User: A tryptophan stands out among the charged residues of a site on my target, a MarR family DNA-binding transcriptional regulator from Thermomonospora. What suits this surface?

Target: MTRTRTFGGPGISPGYLLWRATLRWQRRVTMALKPLGLTYVQYVLLEGLWRFDAQGRCPSQRELADQAATDVMMTSQVVRVLADKGLLRRAVDPRDARKRVLTITPEGRELAERAMEVVAGADDDYFGGVGDRRALLALLGRLAFPGERGRARDGGGPAAR

Starting minibinder: MSEAELPPEELMRLLASLSEEDVERAADAYVRRNPEFSREFVLEMFRFLKAMAEYRSPYSRRFFAELRRKYPEAYREITETVLEVVARR

Computed backbone of the complex, before any changes:
């Protein structure tokens, strides 16, 4: 069970608003990815693998799931689908024969890059009416990547700085 | 005000030259100027920017050109941070 929801009204609960906004955002991204034949989770994992490839790294399935913040079981299912589509391959790590890793194929890289461009367009459309993009990124970034200080507490409000 | 705006190709070259230690220094410098952002988020941002710059695909070039065009303040802040890190090496 991930969250307790209050239904006191959308203007009062930041968690409810976040949940509603996330569902709407995900629907738009999913629709934008549909012509490419990708689901949302397929895109997330393929883009994650692209990032590892850009760094010259081949991740384990667990490392990919951790970077993408995706469930382990869902990651396994989606990796199999991506492999069946020829977008990635399983391999043995050339530096450690005990380690199984994932590599992106040339077809996978091309599709990831097209998908990233499509998602960037959907993001621009979705967030274009919000107004203060910098403030939005700062707030969402603290929630998504809380860091050492952010993990501790909420005692020091942004205005205090 | 900084006069240190770079063409996208030059920023990409500098980003691609950063070691992981340089990336961490960039995140620290960026957060000092922009304390509303978490260090972990900024670190992930610079890792992504470096990766895009290293790939040098047609998509990478378009990405930095669009970043400059659509988000010029962010582009300037990123540029100033990278120049600071490179200058201190």
């Amino acid at each position: 069970m991930t969250r307790t929801r209050t239904f006191g009204g959308p203007g009062i609960s930041p968690g409810y608003l976040l949940w509603r906004a996330t569902l709407r955002w995900q629907r738009r991204v999913t629709m934008a990815l549909k012509p490419l034949g990708l689901t949302y989770v397929q895109y997330v994992l393929l883009e994650g693998l692209w990032r590892f490839d850009a760094q010259g790294r081949c991740p384990s399935q667990r490392e990919l799931a951790d970077q993408a913040a995706t469930d382990v079981m869902m990651t396994s299912q989606v990796v199999r689908v991506l492999a069946d589509k020829g977008l990635l391959r399983r391999a043995v790590d050339p530096r450690d024969a005990r380690k199984r890793v994932l590599t992106i194929t040339p077809e996978g890289r091309e599709l990831a890059e097209r998908a990233m461009e499509v998602v960037a367009g959907a993001d621009d459309d979705y967030f274009g009416g919000v107004g203060d993009r910098r403030a939005l990124l700062a707030l969402l970034g603290r929630l998504a990547f809380p860091g050492e200080r952010g993990r501790a507490r909420d005692g020091g409000g942004p205005a205090a700085r | 005000m900084s006069e240190a705006e770079l063409p996208p190709e030059e920023l990409m070259r500098l980003l691609a030259s950063l070691s992981e230690e340089d990336v961490e220094r960039a995140a620290d410098a960026y957060v000092r100027r922009n304390p509303e952002f978490s260090r972990e988020f900024v670190l992930e941002m610079f890792r992504f920017l470096k990766a895009m710059a290293e790939y040098r695909s047609p998509y990478s070039r378009r990405f930095f050109a669009e970043l400059r065009r659509k988000y010029p303040e962010a582009y300037r802040e990123i540029t100033e941070t990278v120049l600071e890190v490179v200058a201190r090496r």

Reply: Mutations can suggest that, with each variant compared against the incumbent, the best design so far. All structures and binding changes here are computed, not observed.

User: Binder Glu36 and Glu77 both form salt bridges with target Arg134. True or false: E36D/E77Y would favor binding.

Reply: False; predicted binding is far worse. No reliable pose emerges, so it is only an inference that altering both acids together loosens the hold on that arginine.

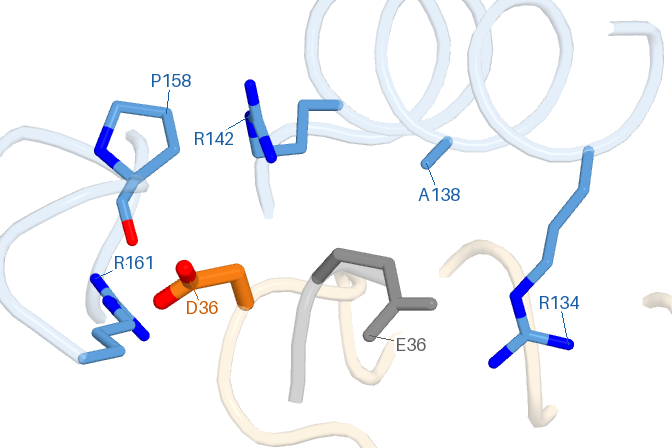
E36D is overlaid on the earlier pose near target Arg134 and Arg142, with the old side chain gray, the new orange and target residues blue. Dashes in these pictures mark polar contacts in a single prediction; the text goes by what most predictions agree on, which may be fewer bonds.

User: Binder Phe41 rests on target Gly141 and Phe145, and Glu77 pairs with target Arg134. Is F41W/E77R going to bind worse?

Reply: Yes, far worse in the prediction, with no dependable placement. Two arginines may repel, or the tryptophan may be too bulky.

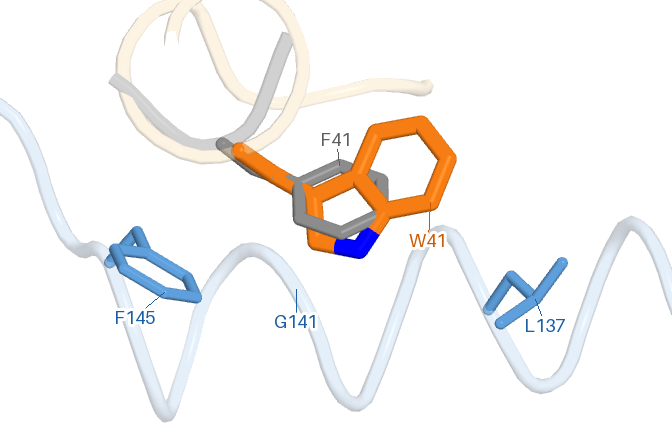
F41W is overlaid on the earlier pose near target Gly141 and Phe145.

User: Binder Pro35 has no steady partner, while Glu36 meets target Arg134, Ala138 and Arg142. Does P35Q/E36Y do anything to binding?

Reply: Yes, it greatly weakens predicted binding and leaves the pose uncertain. Losing the acid's charge or the proline's stiffness could unsettle this loop.

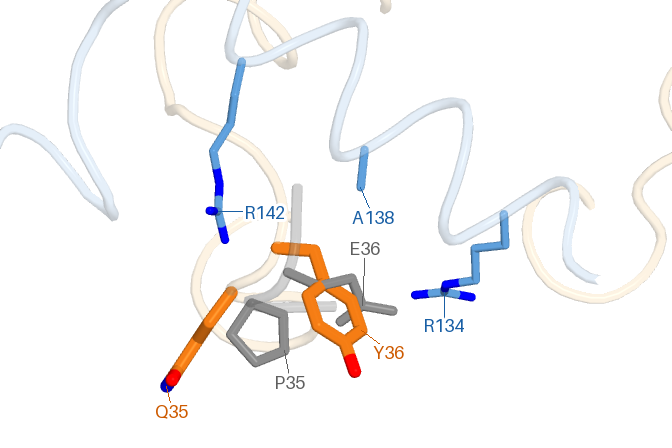
P35Q/E36Y appears with target Arg134, Ala138 and Arg142.

User: Binder Tyr59 lies against target Glu113, Arg114 and Glu117, and Lys70 bridges to target Asp124. Does Y59F/K70V gain or lose affinity?

Reply: It loses much of its computed affinity, and the complex is poorly defined. Removing a hydroxyl and a positive charge plausibly suits this acidic stretch badly.

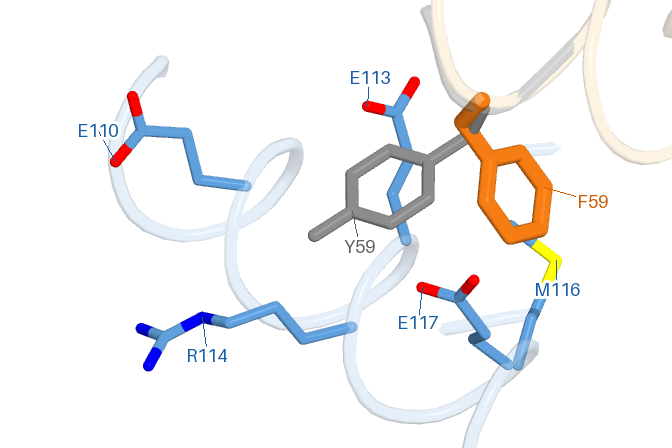
Y59F is overlaid on the earlier pose near target Glu113 and Glu117.

User: In the binder's third helix, Glu44 touches target Phe145 and Phe48 touches target Arg51. Predict the outcome of E44L/F48M.

Reply: Complex formation is predicted to be strongly disfavored. Without a trustworthy pose the cause is unclear, though the lost ring or charge may matter.

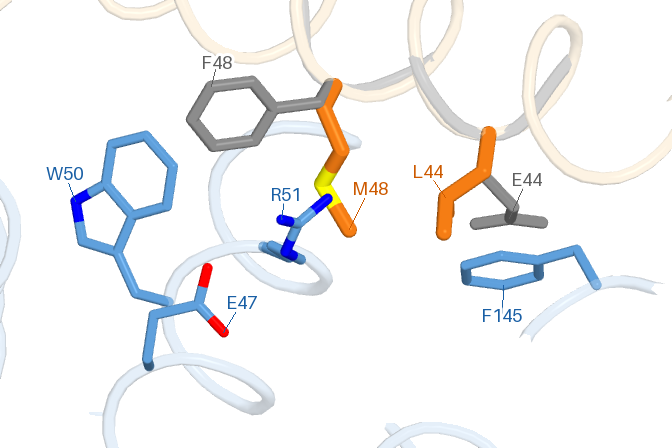
E44L/F48M is overlaid on the earlier pose near target Trp50, Arg51 and Phe145.

User: Binder Phe37 nestles against target Arg134, Leu137 and Ala138, and Tyr71 hydrogen-bonds to target Asp124. True or false: F37L/Y71F would favor binding.

Reply: False; modelled binding falls sharply, with no settled arrangement. Leucine covers less surface and phenylalanine cannot make that hydrogen bond, so either could contribute.

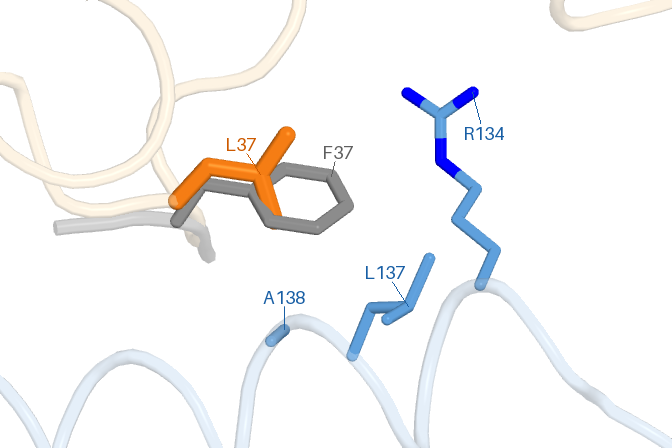
F37L appears with target Arg134, Leu137 and Ala138.

User: Binder Glu40 contacts target Phe145 and Gly147, while Tyr71 meets target Asp124 and Arg133. Will E40Y/Y71Q bind worse?

Reply: Yes, it is predicted to. Tyr40 keeps the same neighbors, but Gln71 only grazes target Leu137, and hydrogen bonds rearrange elsewhere. Leaving position 71 without a polar partner is a plausible cost.

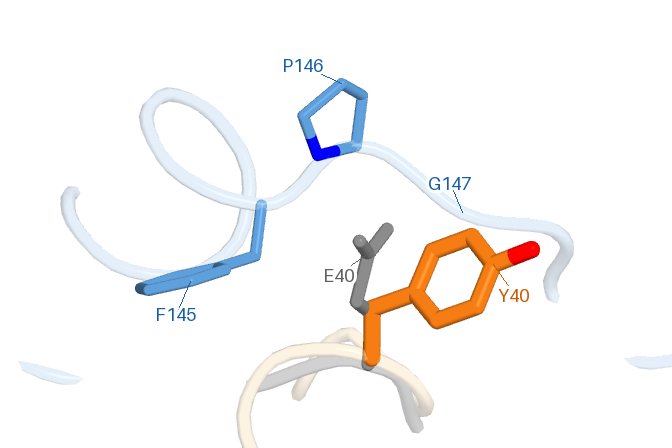
E40Y appears with target Phe145, Pro146 and Gly147.

User: Binder Glu66 has no lasting contact, and Tyr71 bonds to target Asp124 while leaning on Arg133. Does E66K/Y71E affect binding at all?

Reply: Yes, it strengthens predicted binding, and this variant replaces the start as incumbent. Lys66 forms a salt bridge with target Asp124, and Glu71 with target Arg133. Matching both charges probably helps, though their shares cannot be separated.

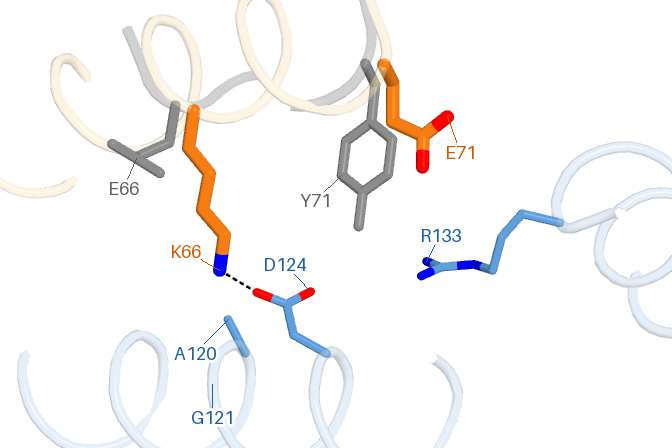
E66K/Y71E appears with target Asp124 and Arg133.

User: Binder Met52 and Tyr55 both touch target Trp50, and the tyrosine also hydrogen-bonds to target Asp53. Does M52A/Y55R gain or lose affinity?

Reply: It gains predicted affinity, and both mutations carry forward. Ala52 hardly reaches the tryptophan, while Arg55 lies against it and bridges to target Asp53. Pairing with an acid may outweigh the nearby positive charge of target Arg109.

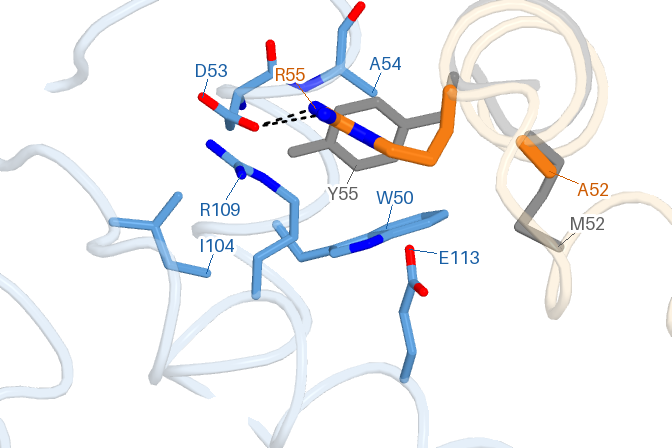
M52A/Y55R appears with target Trp50, Asp53, Arg109 and Glu113.

User: Binder Phe37 still covers target Arg134, Leu137 and Ala138, while Glu40 now touches target Phe145 and Pro146 and pairs with Arg151. Predict the outcome of F37L/E40A.

Reply: Complex formation is predicted to be disfavored. Of those target partners, Leu37 keeps only Ala138 and Ala40 only Phe145. Reduced packing and the missing salt bridge are likely costs.

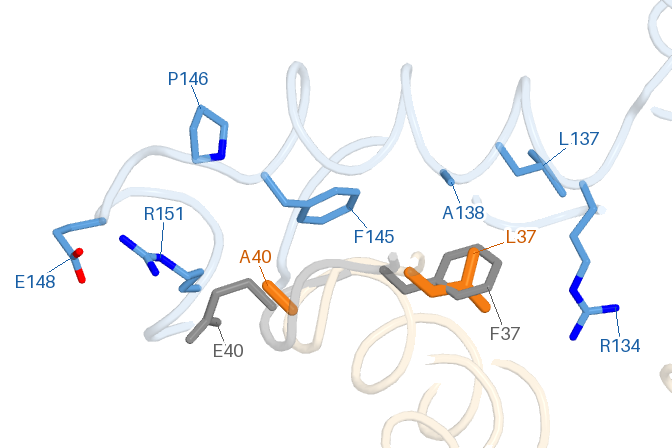
F37L/E40A appears with target Ala138, Phe145 and Arg151.

User: Binder Phe37 has those same partners, and Glu44 bridges to target Arg51 beside Phe145. True or false: F37K/E44R would favor binding.

Reply: False; it is expected to disfavor binding. Lys37 sits near target Arg134 and Arg44 near target Arg51, suggesting repulsion at both places. Binder Glu36 also loses its salt bridge.

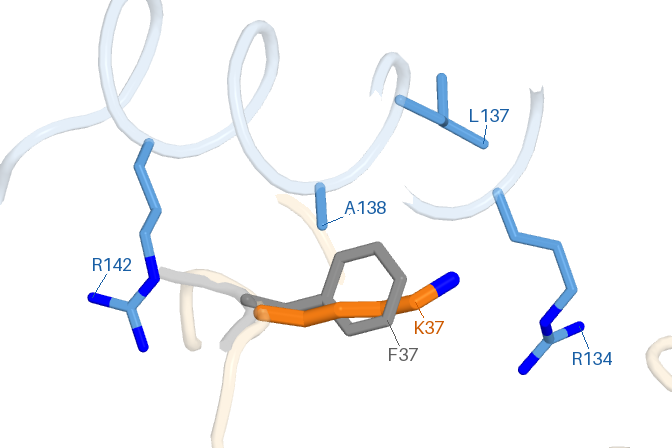
F37K appears with target Arg134 and Ala138.

User: Binder Ser38 touches target Arg142 and hydrogen-bonds to the backbone of target Phe145, while Glu54 brushes target Ala54 and Gln55. Is S38P/E54V going to bind worse?

Reply: No, it is predicted to bind better and becomes the incumbent. Pro38 fits against target Gly141, Arg142, Phe145 and Glu148, while Val54 remains peripheral. Broader packing may repay the lost hydrogen bond, although the proline is not tested alone.

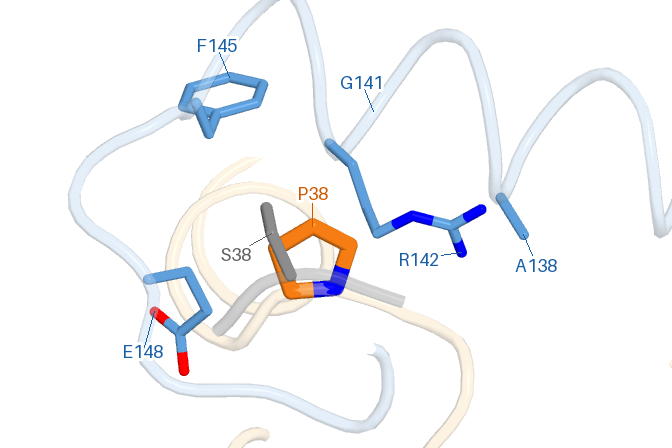
S38P appears with target Gly141, Arg142, Phe145 and Glu148.

User: Binder Phe41 rests on target Phe145, and Ser57 hydrogen-bonds to target Glu113. Does F41L/S57I do anything to binding?

Reply: Yes, it greatly weakens modelled binding. Both new residues touch the same partners, but the hydrogen bond goes, and binder Tyr59 loses contact with target Glu113. A greasy group beside that acid may hurt, as may losing the aromatic ring.

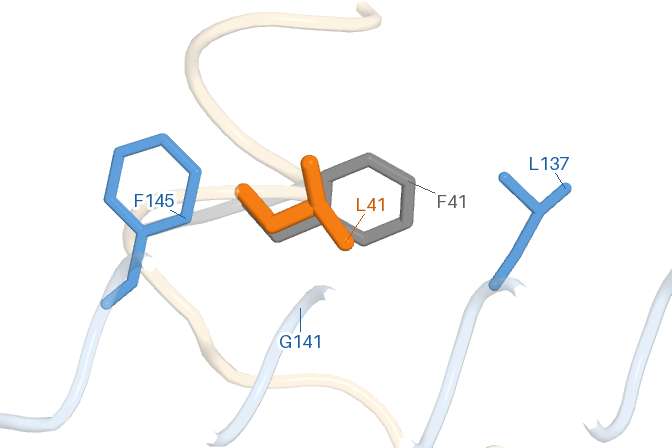
F41L appears with target Leu137, Gly141 and Phe145.

User: Binder Arg47 and Glu80 make no consistent target contact. Does R47E/E80Q gain or lose affinity?

Reply: Neither; predicted affinity is about the same, so the incumbent stays. The replacements also lack partners, which probably explains it.

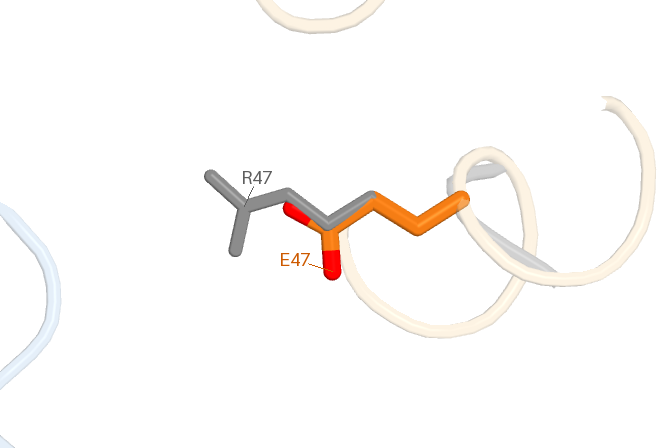
R47E appears with no target residue close enough to draw.

User: Binder Ser17 and Met45, in the first and third helices, also lack steady target contacts. Predict the outcome of S17T/M45A.

Reply: Complex formation is predicted to be essentially unaffected, and neither mutation is kept. Both new residues stay off the interface, where these changes seem tolerated.

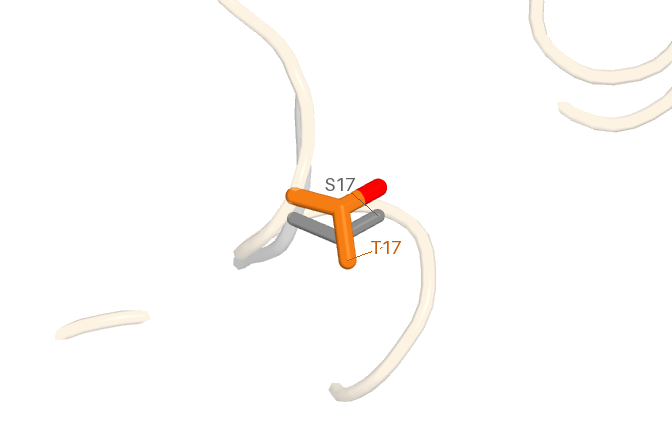
S17T appears with no target residue in drawing range.

User: Binder Glu40 now meets target Phe145 and Glu148, while Arg55 touches target Trp50 and Arg109 and bridges to Glu113. True or false: E40W/R55Y would favor binding.

Reply: False; predicted binding is worse. Trp40 spreads along the target loop from Phe145 to Glu148, and Tyr55 hydrogen-bonds to target Trp50 and Asp53. These contacts may not repay the lost salt bridge, though the bulky tryptophan could also be responsible.

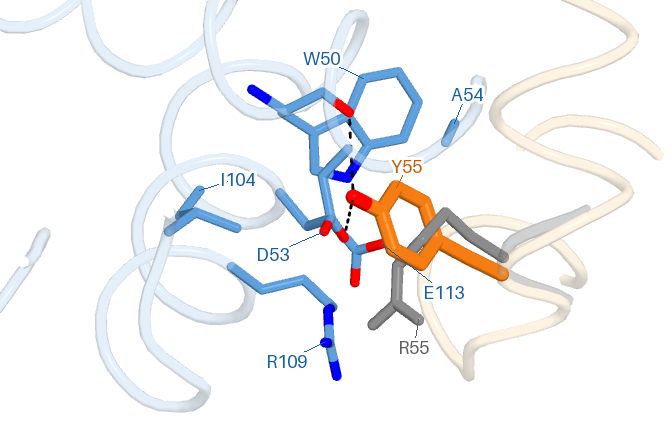
R55Y appears with target Trp50, Asp53 and Glu113.

User: Binder Lys66 pairs with target Asp124, and Glu77 with target Arg134. Will K66R/E77Y bind worse?

Reply: No, about equally in the prediction, so the incumbent stands. Arg66 preserves its salt bridge, while Tyr77 only skims target Arg134. Binder Glu36 may be enough to satisfy that arginine.

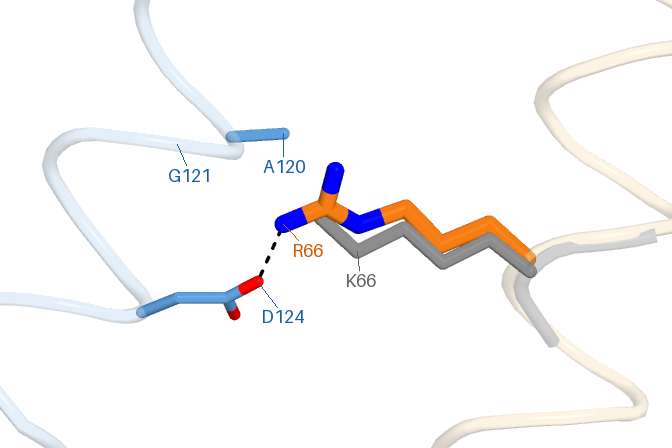
K66R appears with target Ala120, Gly121 and Asp124.

User: Binder Glu36 bridges to target Arg134, and Pro38 sits against target Gly141, Arg142, Phe145 and Glu148. Does E36D/P38R change binding at all?

Reply: Not really; it is computed to be neutral and is not kept. Asp36 retains the bridge, and Arg38 hydrogen-bonds to the target backbone at Phe145 and Pro146. Those bonds may offset its closeness to target Arg142 and the salt bridges lost by binder Glu71 and Glu77.

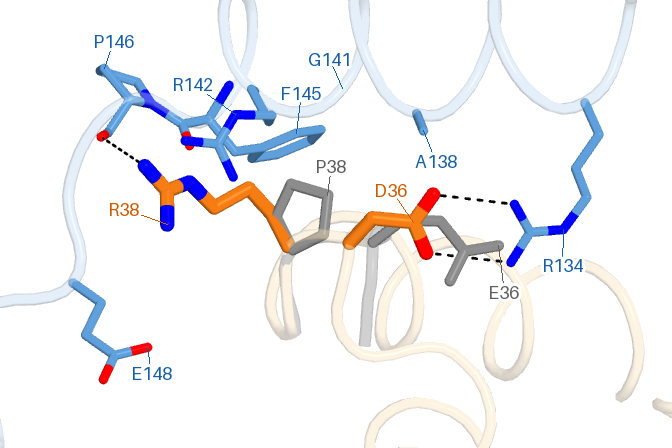
E36D/P38R appears with target Arg134, Arg142, Phe145 and Pro146.

User: Which design is best overall?

Reply: The incumbent carrying S38P/M52A/E54V/Y55R/E66K/Y71E is predicted to bind far better than the start, with a confidently modelled interface.

Its sequence: MSEAELPPEELMRLLASLSEEDVERAADAYVRRNPEFPREFVLEMFRFLKAAAVRRSPYSRRFFAKLRRKEPEAYREITETVLEVVARR

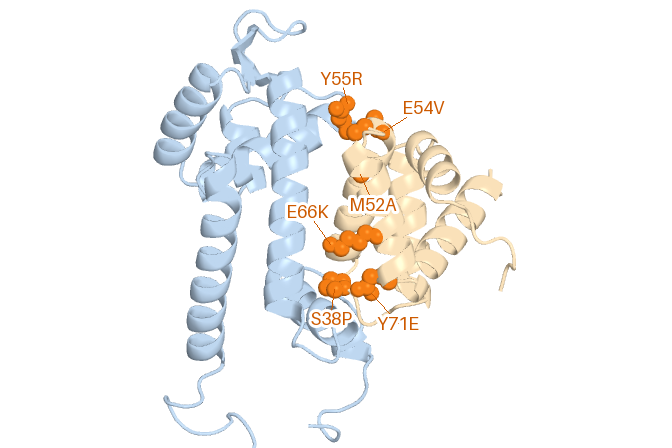
The whole final complex shows the target pale blue and the binder pale orange, with side chains that differ from the start as orange spheres.

User: What does this target want from a binder?

Reply: The predictions favor complementary charges around two packing patches. Binder Arg55, Arg62 and Lys66 meet target Glu113, Glu117 and Asp124, and arginine also appears acceptable at 66. Binder Glu71 faces target Arg133, while Glu36 and Glu77 share target Arg134.

For packing, they favor binder Phe37, Pro38 and Phe41 along the target stretch from Leu137 to Phe145, and the rings of binder Phe48 and Tyr59 against target Trp50 and Met116. A small hydrogen-bond donor, binder Ser57, suits target Glu113.

They discourage positive charges at binder positions 37 and 44, shrinking the interface phenylalanines, large aromatics at 40, a greasy residue at 57, and altering both acids around target Arg134 together. Because the mutations come in pairs, each single-position preference remains an inference.